A two-helix minibinder against bacterioferritin

A tyrosine stands out from a helix of bacterioferritin, the bacterial iron-storage protein, among smaller valines and alanines and a methionine. This largely nonpolar patch, bordered by glutamines and acidic residues, is the site addressed by a 64-residue minibinder. Every structure and every effect on binding described here comes from computation, not experiment.

The target sequence is: MKITKKKLIEELNKDLEWEYAAAVQYVQHAAAISGPQYDSIQKELIIHSQEEMQHAVMLSEQIDFLGGVPTIDVEKRAISSTPREMLKQDLWGEDNAITRYKERIAQAEALQEYGLRRILEDILIQEEEHKRDIANALDSK

The starting binder sequence is: MSAAERAERRAAIYEAQREMARSLQEVYEEMEELGSGYDPEEVLELLQEVLDSFEEAMEEIRSQ

In silico complex, binder last:
Amino acid sequence: MKITKKKLIEELNKDLEWEYAAAVQYVQHAAAISGPQYDSIQKELIIHSQEEMQHAVMLSEQIDFLGGVPTIDVEKRAISSTPREMLKQDLWGEDNAITRYKERIAQAEALQEYGLRRILEDILIQEEEHKRDIANALDSK
Amino acid sequence: MSAAERAERRAAIYEAQREMARSLQEVYEEMEELGSGYDPEEVLELLQEVLDSFEEAMEEIRSQ
């Protein structure tokens, strides 16, 4: 079944809710992670947070261009008590984002929204970089 | 909605997002100044204040 523009706007708004949640969660985890072994990833999480807010700006511009109204909702954040569990939660979040953006790219192409597709591909590249950073931190002992 | 009104709305949304990004950075900077002495519950409260302020700004835009 072909996706409609209305449905695409709804899906982009859900992506936007996840971006806001990710931006906050990364600051929460950067502040909570302690220990010299985490210094590098702590700084990376703050960079990730700012990049998630950049994604939110990009998504909002595309939603507006498509005739939609950007959401004000924020997706739920999880709470974890240890640095390793925080990084696993962050890794899950990046895997979820990568899955969503791959689907969104296909939907944009199906509607011949090539400009949106390019923006989504740029976001996907950054989410893949986030995943690599977090996975590397989890693999470090 | 006129072209000017759409541009004003887009600008207002962008400013709310910029303020949220700035506020998130400020929370981190405050924690970095405190070092290992920060209180995790205070962090959660600060982050909730950022979210509340963002949601208030966006609701004001929506009601216009």

The binder's first helix lays Gln17 and Met20 against that tyrosine, the target's Tyr20, and its second helix adds Phe54. A short loop joins the helices near the target's Ala31. Each candidate carries one or two mutations in the binder and is compared with the parent sequence, the best design up to that point.

The first candidate combines Met31Phe and Leu47Ala. Met31, late in the first helix, rests on the target's Ala31, while Leu47, in the second, covers the target's Val24, Val27 and Gln28. Computed binding goes down. Phe31 still meets Ala31, but Ala47 reaches only Gln28, and the binder's Leu24 loses the target's Met53. Uncovering the valines is a plausible cost, although the mutations are not tested separately.

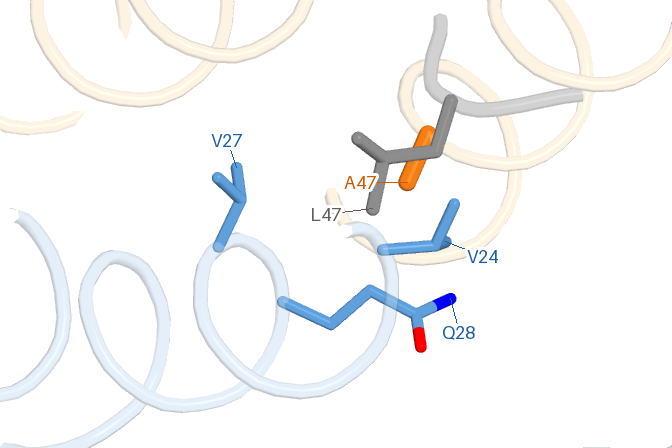
Leu47Ala beside the target's Val24, Val27 and Gln28, with the old side chain in gray, the new one in orange and target residues in blue. These views use one predicted model apiece and draw its polar contacts as dashes; a bond that most other predictions lack is treated as absent in the text.

Val43Trp replaces a small second-helix residue that touches the target's Ala31. This candidate scores below the parent sequence. The tryptophan spreads across the target's Val27, Gln28 and Ala31, and the binder's Gln25 gains a hydrogen bond to target Gln50, but binder residues Ala21, Tyr38 and Leu51 each lose a contact. The large ring probably disturbs how the rest of the binder sits.

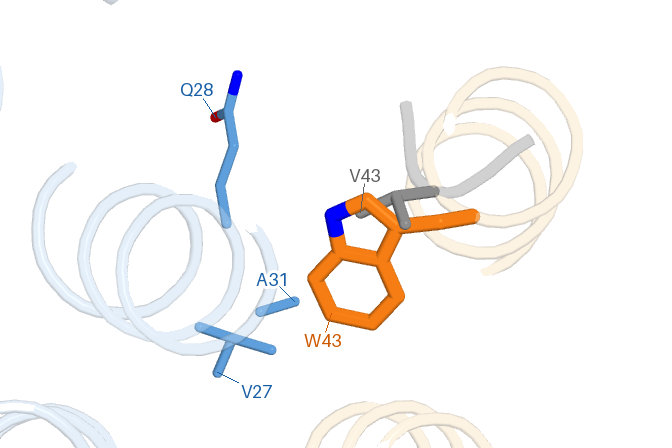
Val43Trp with the target's Val27, Gln28 and Ala31.

Next come Tyr14Arg and Met31Leu, both in the first helix, where Tyr14 lies against the target's Val57 and Met31 against its Ala31. Together they are expected to help. Arg14 keeps the Val57 contact and adds a salt bridge to the target's Glu61, Leu31 only grazes Ala31, and the binder's Leu44 now reaches target Ile79. Arginine suits a nonpolar spot beside an acid, having a hydrocarbon stem and a positive tip, but the credit belongs to the pair. Both mutations enter the parent sequence.

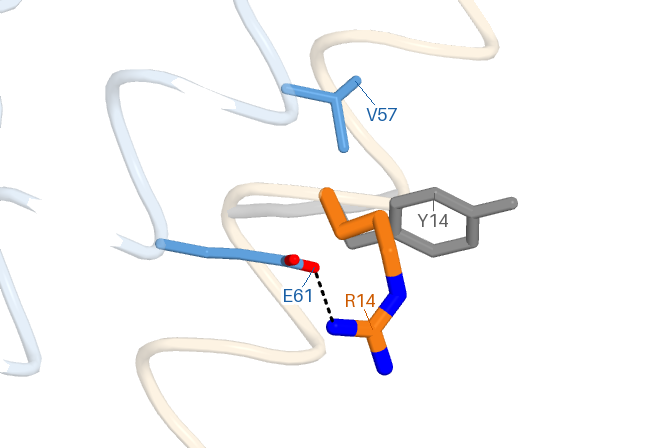
Tyr14Arg with the target's Val57 and Glu61.

Ala21Leu enlarges a first-helix residue that sits against the target's Met53 and hydrogen-bonds through its backbone to the target's Gln50. Computed binding falls sharply. Leucine still touches Met53, but the hydrogen bond disappears, as does the contact between binder Met20 and target Tyr20. The helix seems to approach so closely here that a larger side chain pushes it away.

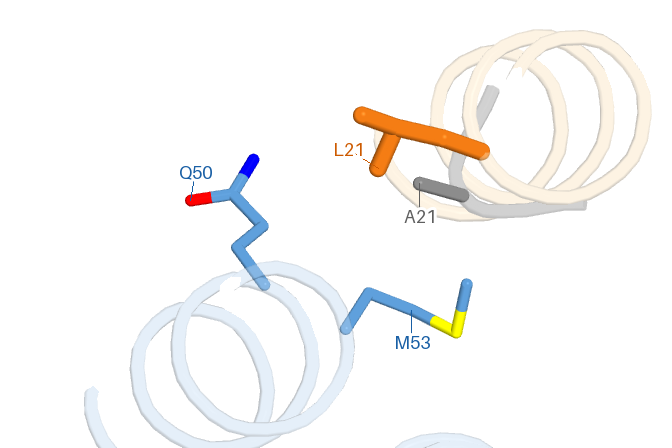
Ala21Leu with the target's Gln50 and Met53.

Another candidate pairs Gln17Asn with Leu47Thr. Gln17 hydrogen-bonds to the target's Tyr20, Ser60 and Ala56 backbone and leans on its Val57; Leu47 covers the target's Val24, Val27 and Gln28. The combination is expected to hurt. The shorter Asn17 packs against Tyr20, Met53 and Val57 but keeps its hydrogen bond only to Tyr20. Thr47 gains a hydrogen bond to Gln28 and loses Val27. Either shortening could be responsible, though both candidates that shrink Leu47 give up Val27 and score below their parents.

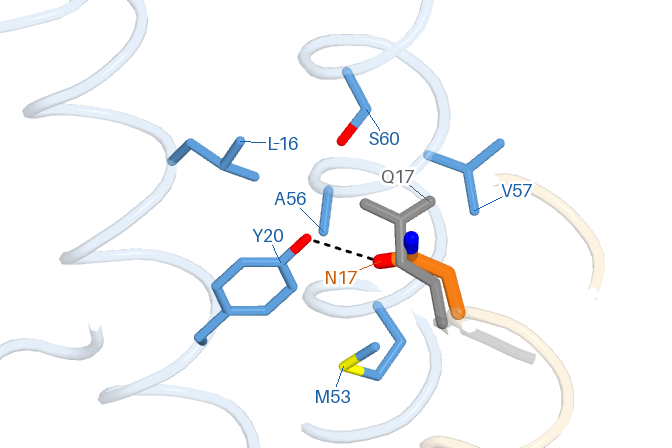
Gln17Asn among the target's Leu16, Tyr20, Met53, Ala56, Val57 and Ser60.

Leu24Ala trims a residue in the middle of the first helix that nestles among the target's Ala23, Val24, Val27 and Met53. The candidate scores far below the parent sequence. No reliable bound arrangement emerges, so its contacts cannot be described. The likely explanation is that leucine fills a nonpolar hollow that a methyl group cannot.

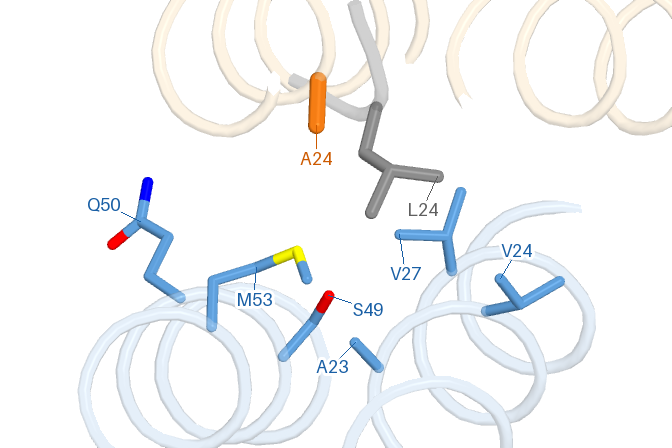
Leu24Ala with the target's Ala23, Val24, Val27, Ser49, Gln50 and Met53.

In the connecting loop, Tyr38His changes a residue that lies against the target's Ala31. Computed binding goes up. Histidine keeps that contact, and its backbone now hydrogen-bonds to the backbone of Ala31. The binder's Leu31 also settles onto Ala31, although its Leu44 slips off the target's Gln28. Since any side chain leaves the same backbone atoms available, the smaller ring may act indirectly by letting the loop sit closer. His38 joins the parent sequence.

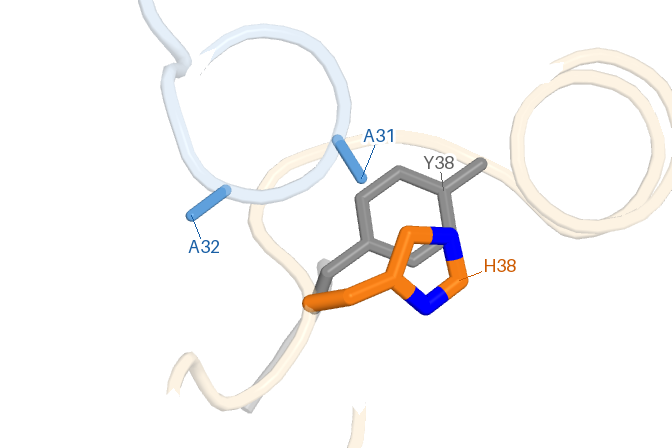
Tyr38His with the target's Ala31 and Ala32.

Tyr28Gln removes a first-helix ring that spans the target's Ala30, Ala31 and Ile46. This mutation is expected to hurt. Glutamine retains only Ile46, and the backbone hydrogen bond from binder Ala21 to target Gln50 is lost. A broad ring probably covers these small nonpolar side chains better than a narrow, polar amide does.

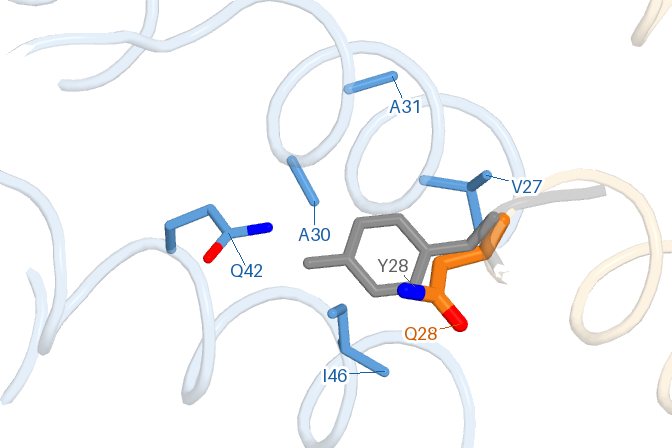
Tyr28Gln with the target's Val27, Ala30, Ala31, Gln42 and Ile46.

Val27Ile adds a carbon to a first-helix residue of the binder that, in the current parent sequence, has no persistent contact with the target. Computed binding is essentially unchanged. Isoleucine makes no lasting contact either, which may be why the extra carbon earns nothing, and valine stays.

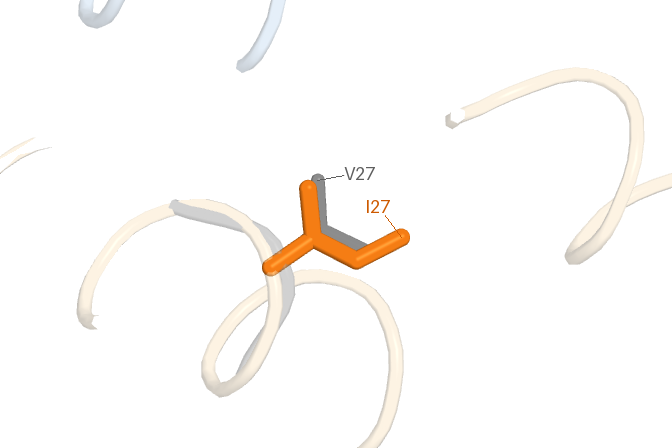
Val27Ile, with no target residue near enough to be drawn.

Arg6Tyr and Val43Ile are made together. Arg6, near the start of the first helix, forms a salt bridge with the target's Asp64 and hydrogen-bonds to its backbone; Val43 touches the target's Gln28 and Ala31. The candidate scores below the parent sequence. Tyr6 finds no stable partner, and the binder's Arg9 also loses its salt bridge to Asp64. Ile43 extends to the target's Ala32, while binder His38 stops packing against Ala31. Lost charge pairing and crowding near the loop are both possible causes.

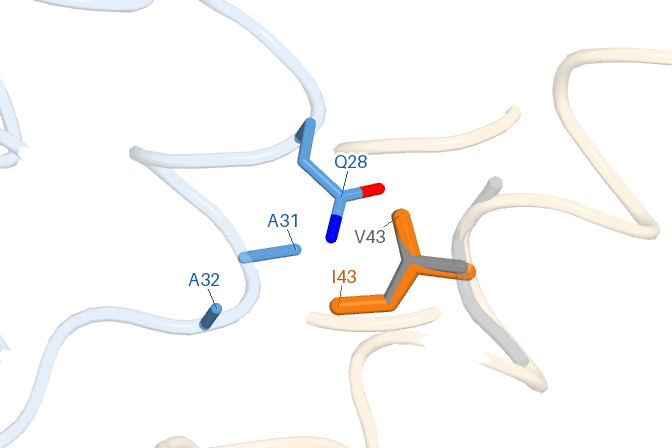
Val43Ile with the target's Gln28, Ala31 and Ala32.

Ser36Gly removes a loop side chain that merely brushes the target's Ala31, Ile33, Ser34 and Gln42. The candidate scores level with the parent sequence and is not carried forward. Glycine grazes only Ala31, suggesting that the serine's faint contacts contribute little.

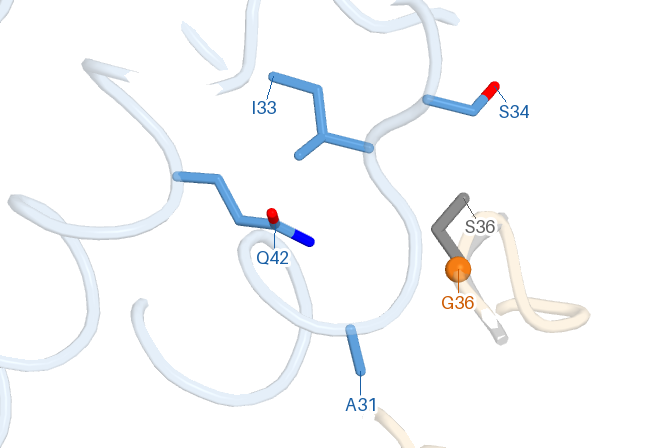
Ser36Gly with the target's Ala31, Ile33, Ser34 and Gln42.

Glu32Ile puts a nonpolar residue toward the end of the first helix, where glutamate has no regular partner on the target. Computed binding holds steady, and glutamate is retained. Isoleucine skims the target's Ala30 and Gln42, while binder Tyr28 loses target Ala31. The position appears too peripheral for a nonpolar group to bury much surface.

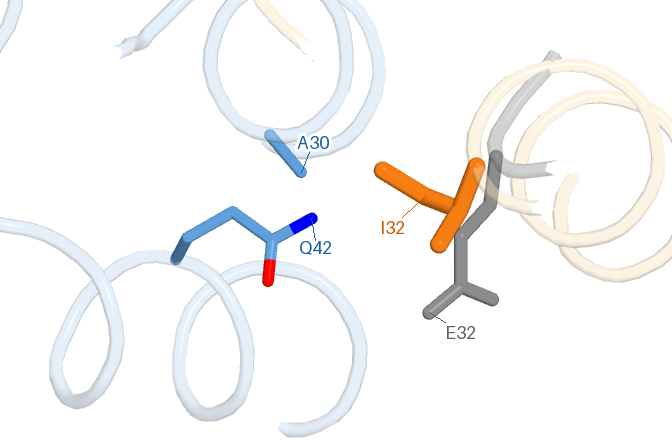
Glu32Ile with the target's Ala30 and Gln42.

Leu24Gly is combined with Ser36Gly, removing both the leucine among the target's Ala23, Val24, Val27 and Met53 and the lightly touching loop serine. Computed binding goes down. Gly24 just grazes Val27, and Gly36 just grazes Ala31. The binder's Gln25 and Glu32 gain hydrogen bonds to target Gln50 and Gln42, respectively, while its Ala21 and His38 each lose a contact. Because Ser36Gly alone is neutral, the missing leucine is the probable cause. Why the drop is milder than with alanine is unclear, and the parent sequences also differ.

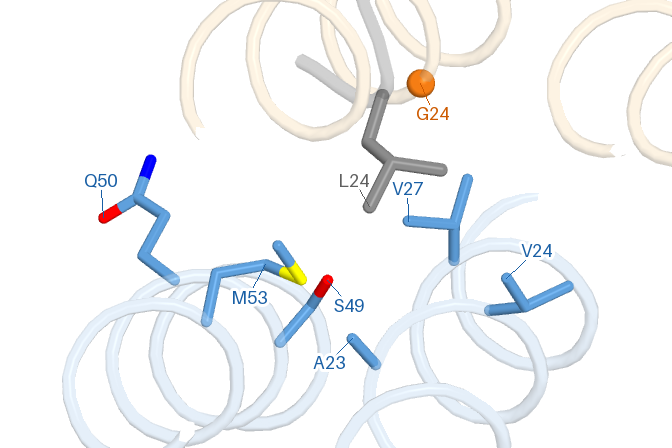
Leu24Gly with the target's Ala23, Val24, Val27, Ser49, Gln50 and Met53.

Glu55Asp and Glu59Val alter the second helix beside the target's Ile72, which Glu55 brushes and Glu59 packs against. The pair is expected neither to help nor to hurt, and is set aside. Both new residues touch Ile72 only faintly, so this edge of the interface seems tolerant.

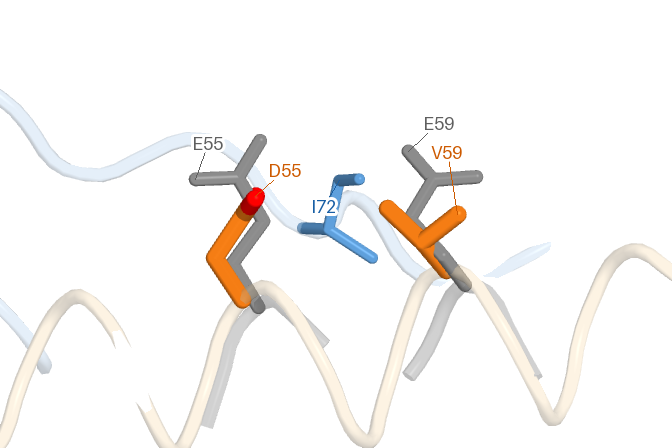
Glu55Asp and Glu59Val with the target's Ile72.

Ser63Lys introduces a positive charge near the end of the second helix, where serine has no sustained target contact. Computed binding stays about the same. Lysine likewise finds no partner, presumably leaving its charge in solvent, and the parent sequence keeps serine.

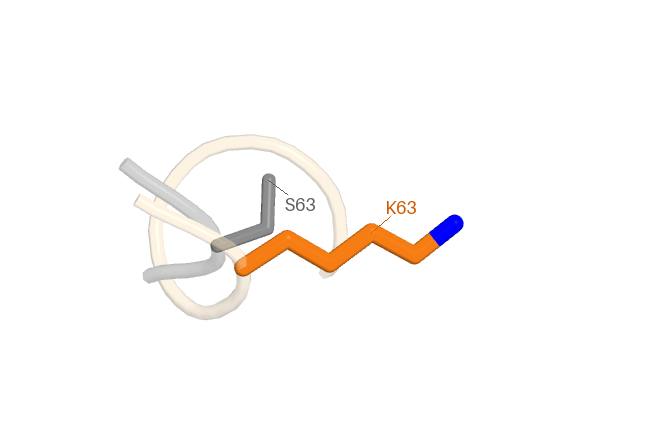
Ser63Lys, with no target residue close enough to be shown.

Arg62Lys exchanges one basic residue for another at the neighboring position, where arginine lightly touches the target's Ile72. The candidate scores on a par with the parent sequence. Lysine packs more fully against Ile72, but this outlying contact apparently adds little, and arginine remains.

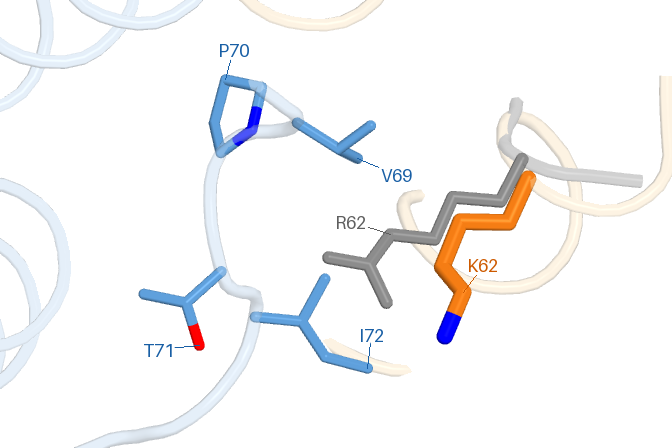
Arg62Lys with the target's Val69, Pro70, Thr71 and Ile72.

Ala21Trp is paired with Gly37Ala. Ala21 touches the target's Met53 and makes the backbone hydrogen bond to its Gln50, while Gly37, in the loop, bonds backbone to backbone with the target's Ala31. The pair is expected to hurt severely. Trp21 lies across the target's Gln50, Met53 and Gln54, but both hydrogen bonds vanish, along with the salt bridge from binder Arg9 to target Asp64. Crowding at position 21 would agree with Ala21Leu, although the loop may also need a conformation that glycine adopts more easily than alanine.

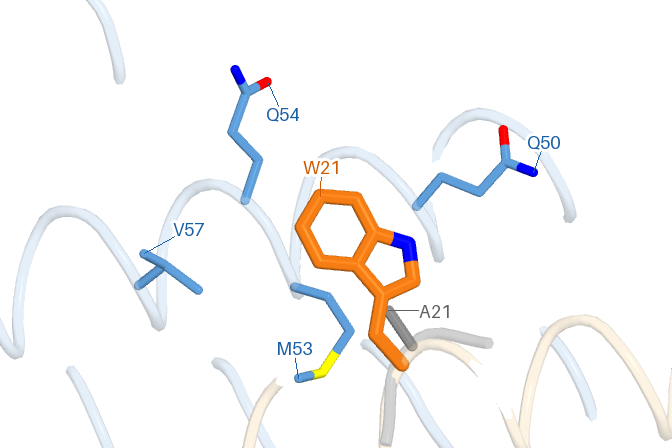
Ala21Trp with the target's Gln50, Met53, Gln54 and Val57.

Gln17Leu and Glu55Val replace the glutamine that hydrogen-bonds to the target's Tyr20, Ala56 and Ser60 and the glutamate that brushes its Ile72. Computed binding hardly moves, and neither is kept. Leu17 packs against the target's Tyr20, Met53, Ala56 and Val57, while Val55 still only brushes Ile72. Binder Arg14 loses target Val57, and binder Met20 loses target Tyr20. Nonpolar packing at position 17 may offset the missing hydrogen bonds, which cautions against blaming the earlier Gln17Asn result on hydrogen bonds alone.

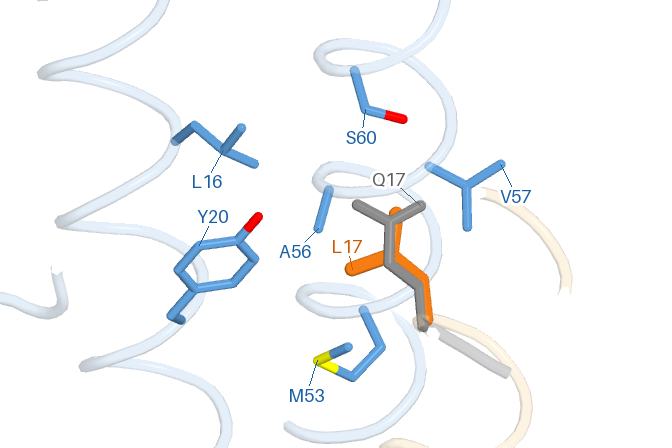
Gln17Leu among the target's Leu16, Tyr20, Met53, Ala56, Val57 and Ser60.

The best design overall carries Tyr14Arg, Met31Leu and Tyr38His. Its computed binding is far above that of the starting binder, and its interface is predicted with confidence.

The final binder sequence is: MSAAERAERRAAIREAQREMARSLQEVYEELEELGSGHDPEEVLELLQEVLDSFEEAMEEIRSQ

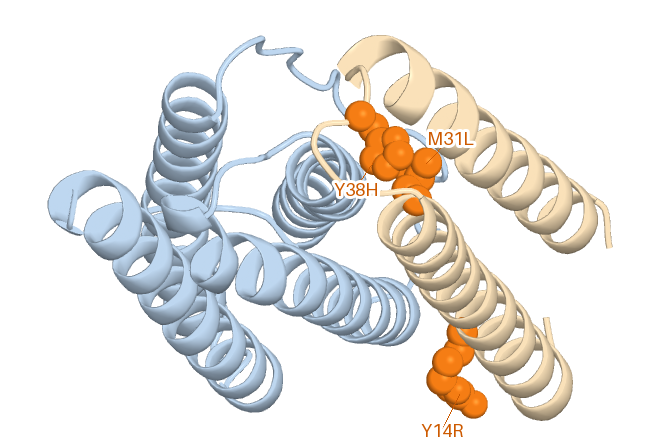
The whole final complex, with the target in pale blue, the binder in pale orange and the side chains that differ from the start as orange spheres.

Against this target, the predictions favor a nonpolar center with side chains of well-matched size. The binder's Leu24 fills the space among the target's Ala23, Val24, Val27 and Met53, and its Tyr28 covers the target's Ala30, Ala31 and Ile46. Leu47 appears useful over the same valines, though it is changed only in pairs. Position 21 favors a residue as small as alanine, and position 43 prefers valine to tryptophan. Around the target's Tyr20, binder position 17 appears to accept glutamine or leucine, alongside the untested Met20 and Phe54.

At the acidic end of the site, the favored design presents Arg6, Arg9 and Arg10 to the target's Asp64 and Arg14 to its Glu61. At the other end, Gly37 and His38 hold the loop backbone against the target's Ala31. The changes tried at binder positions 27, 32, 36, 55, 59, 62 and 63 make little predicted difference. What the predictions disfavor is hollowing out the nonpolar center or adding bulk where the two proteins already lie close, even when the larger side chain touches more of the target.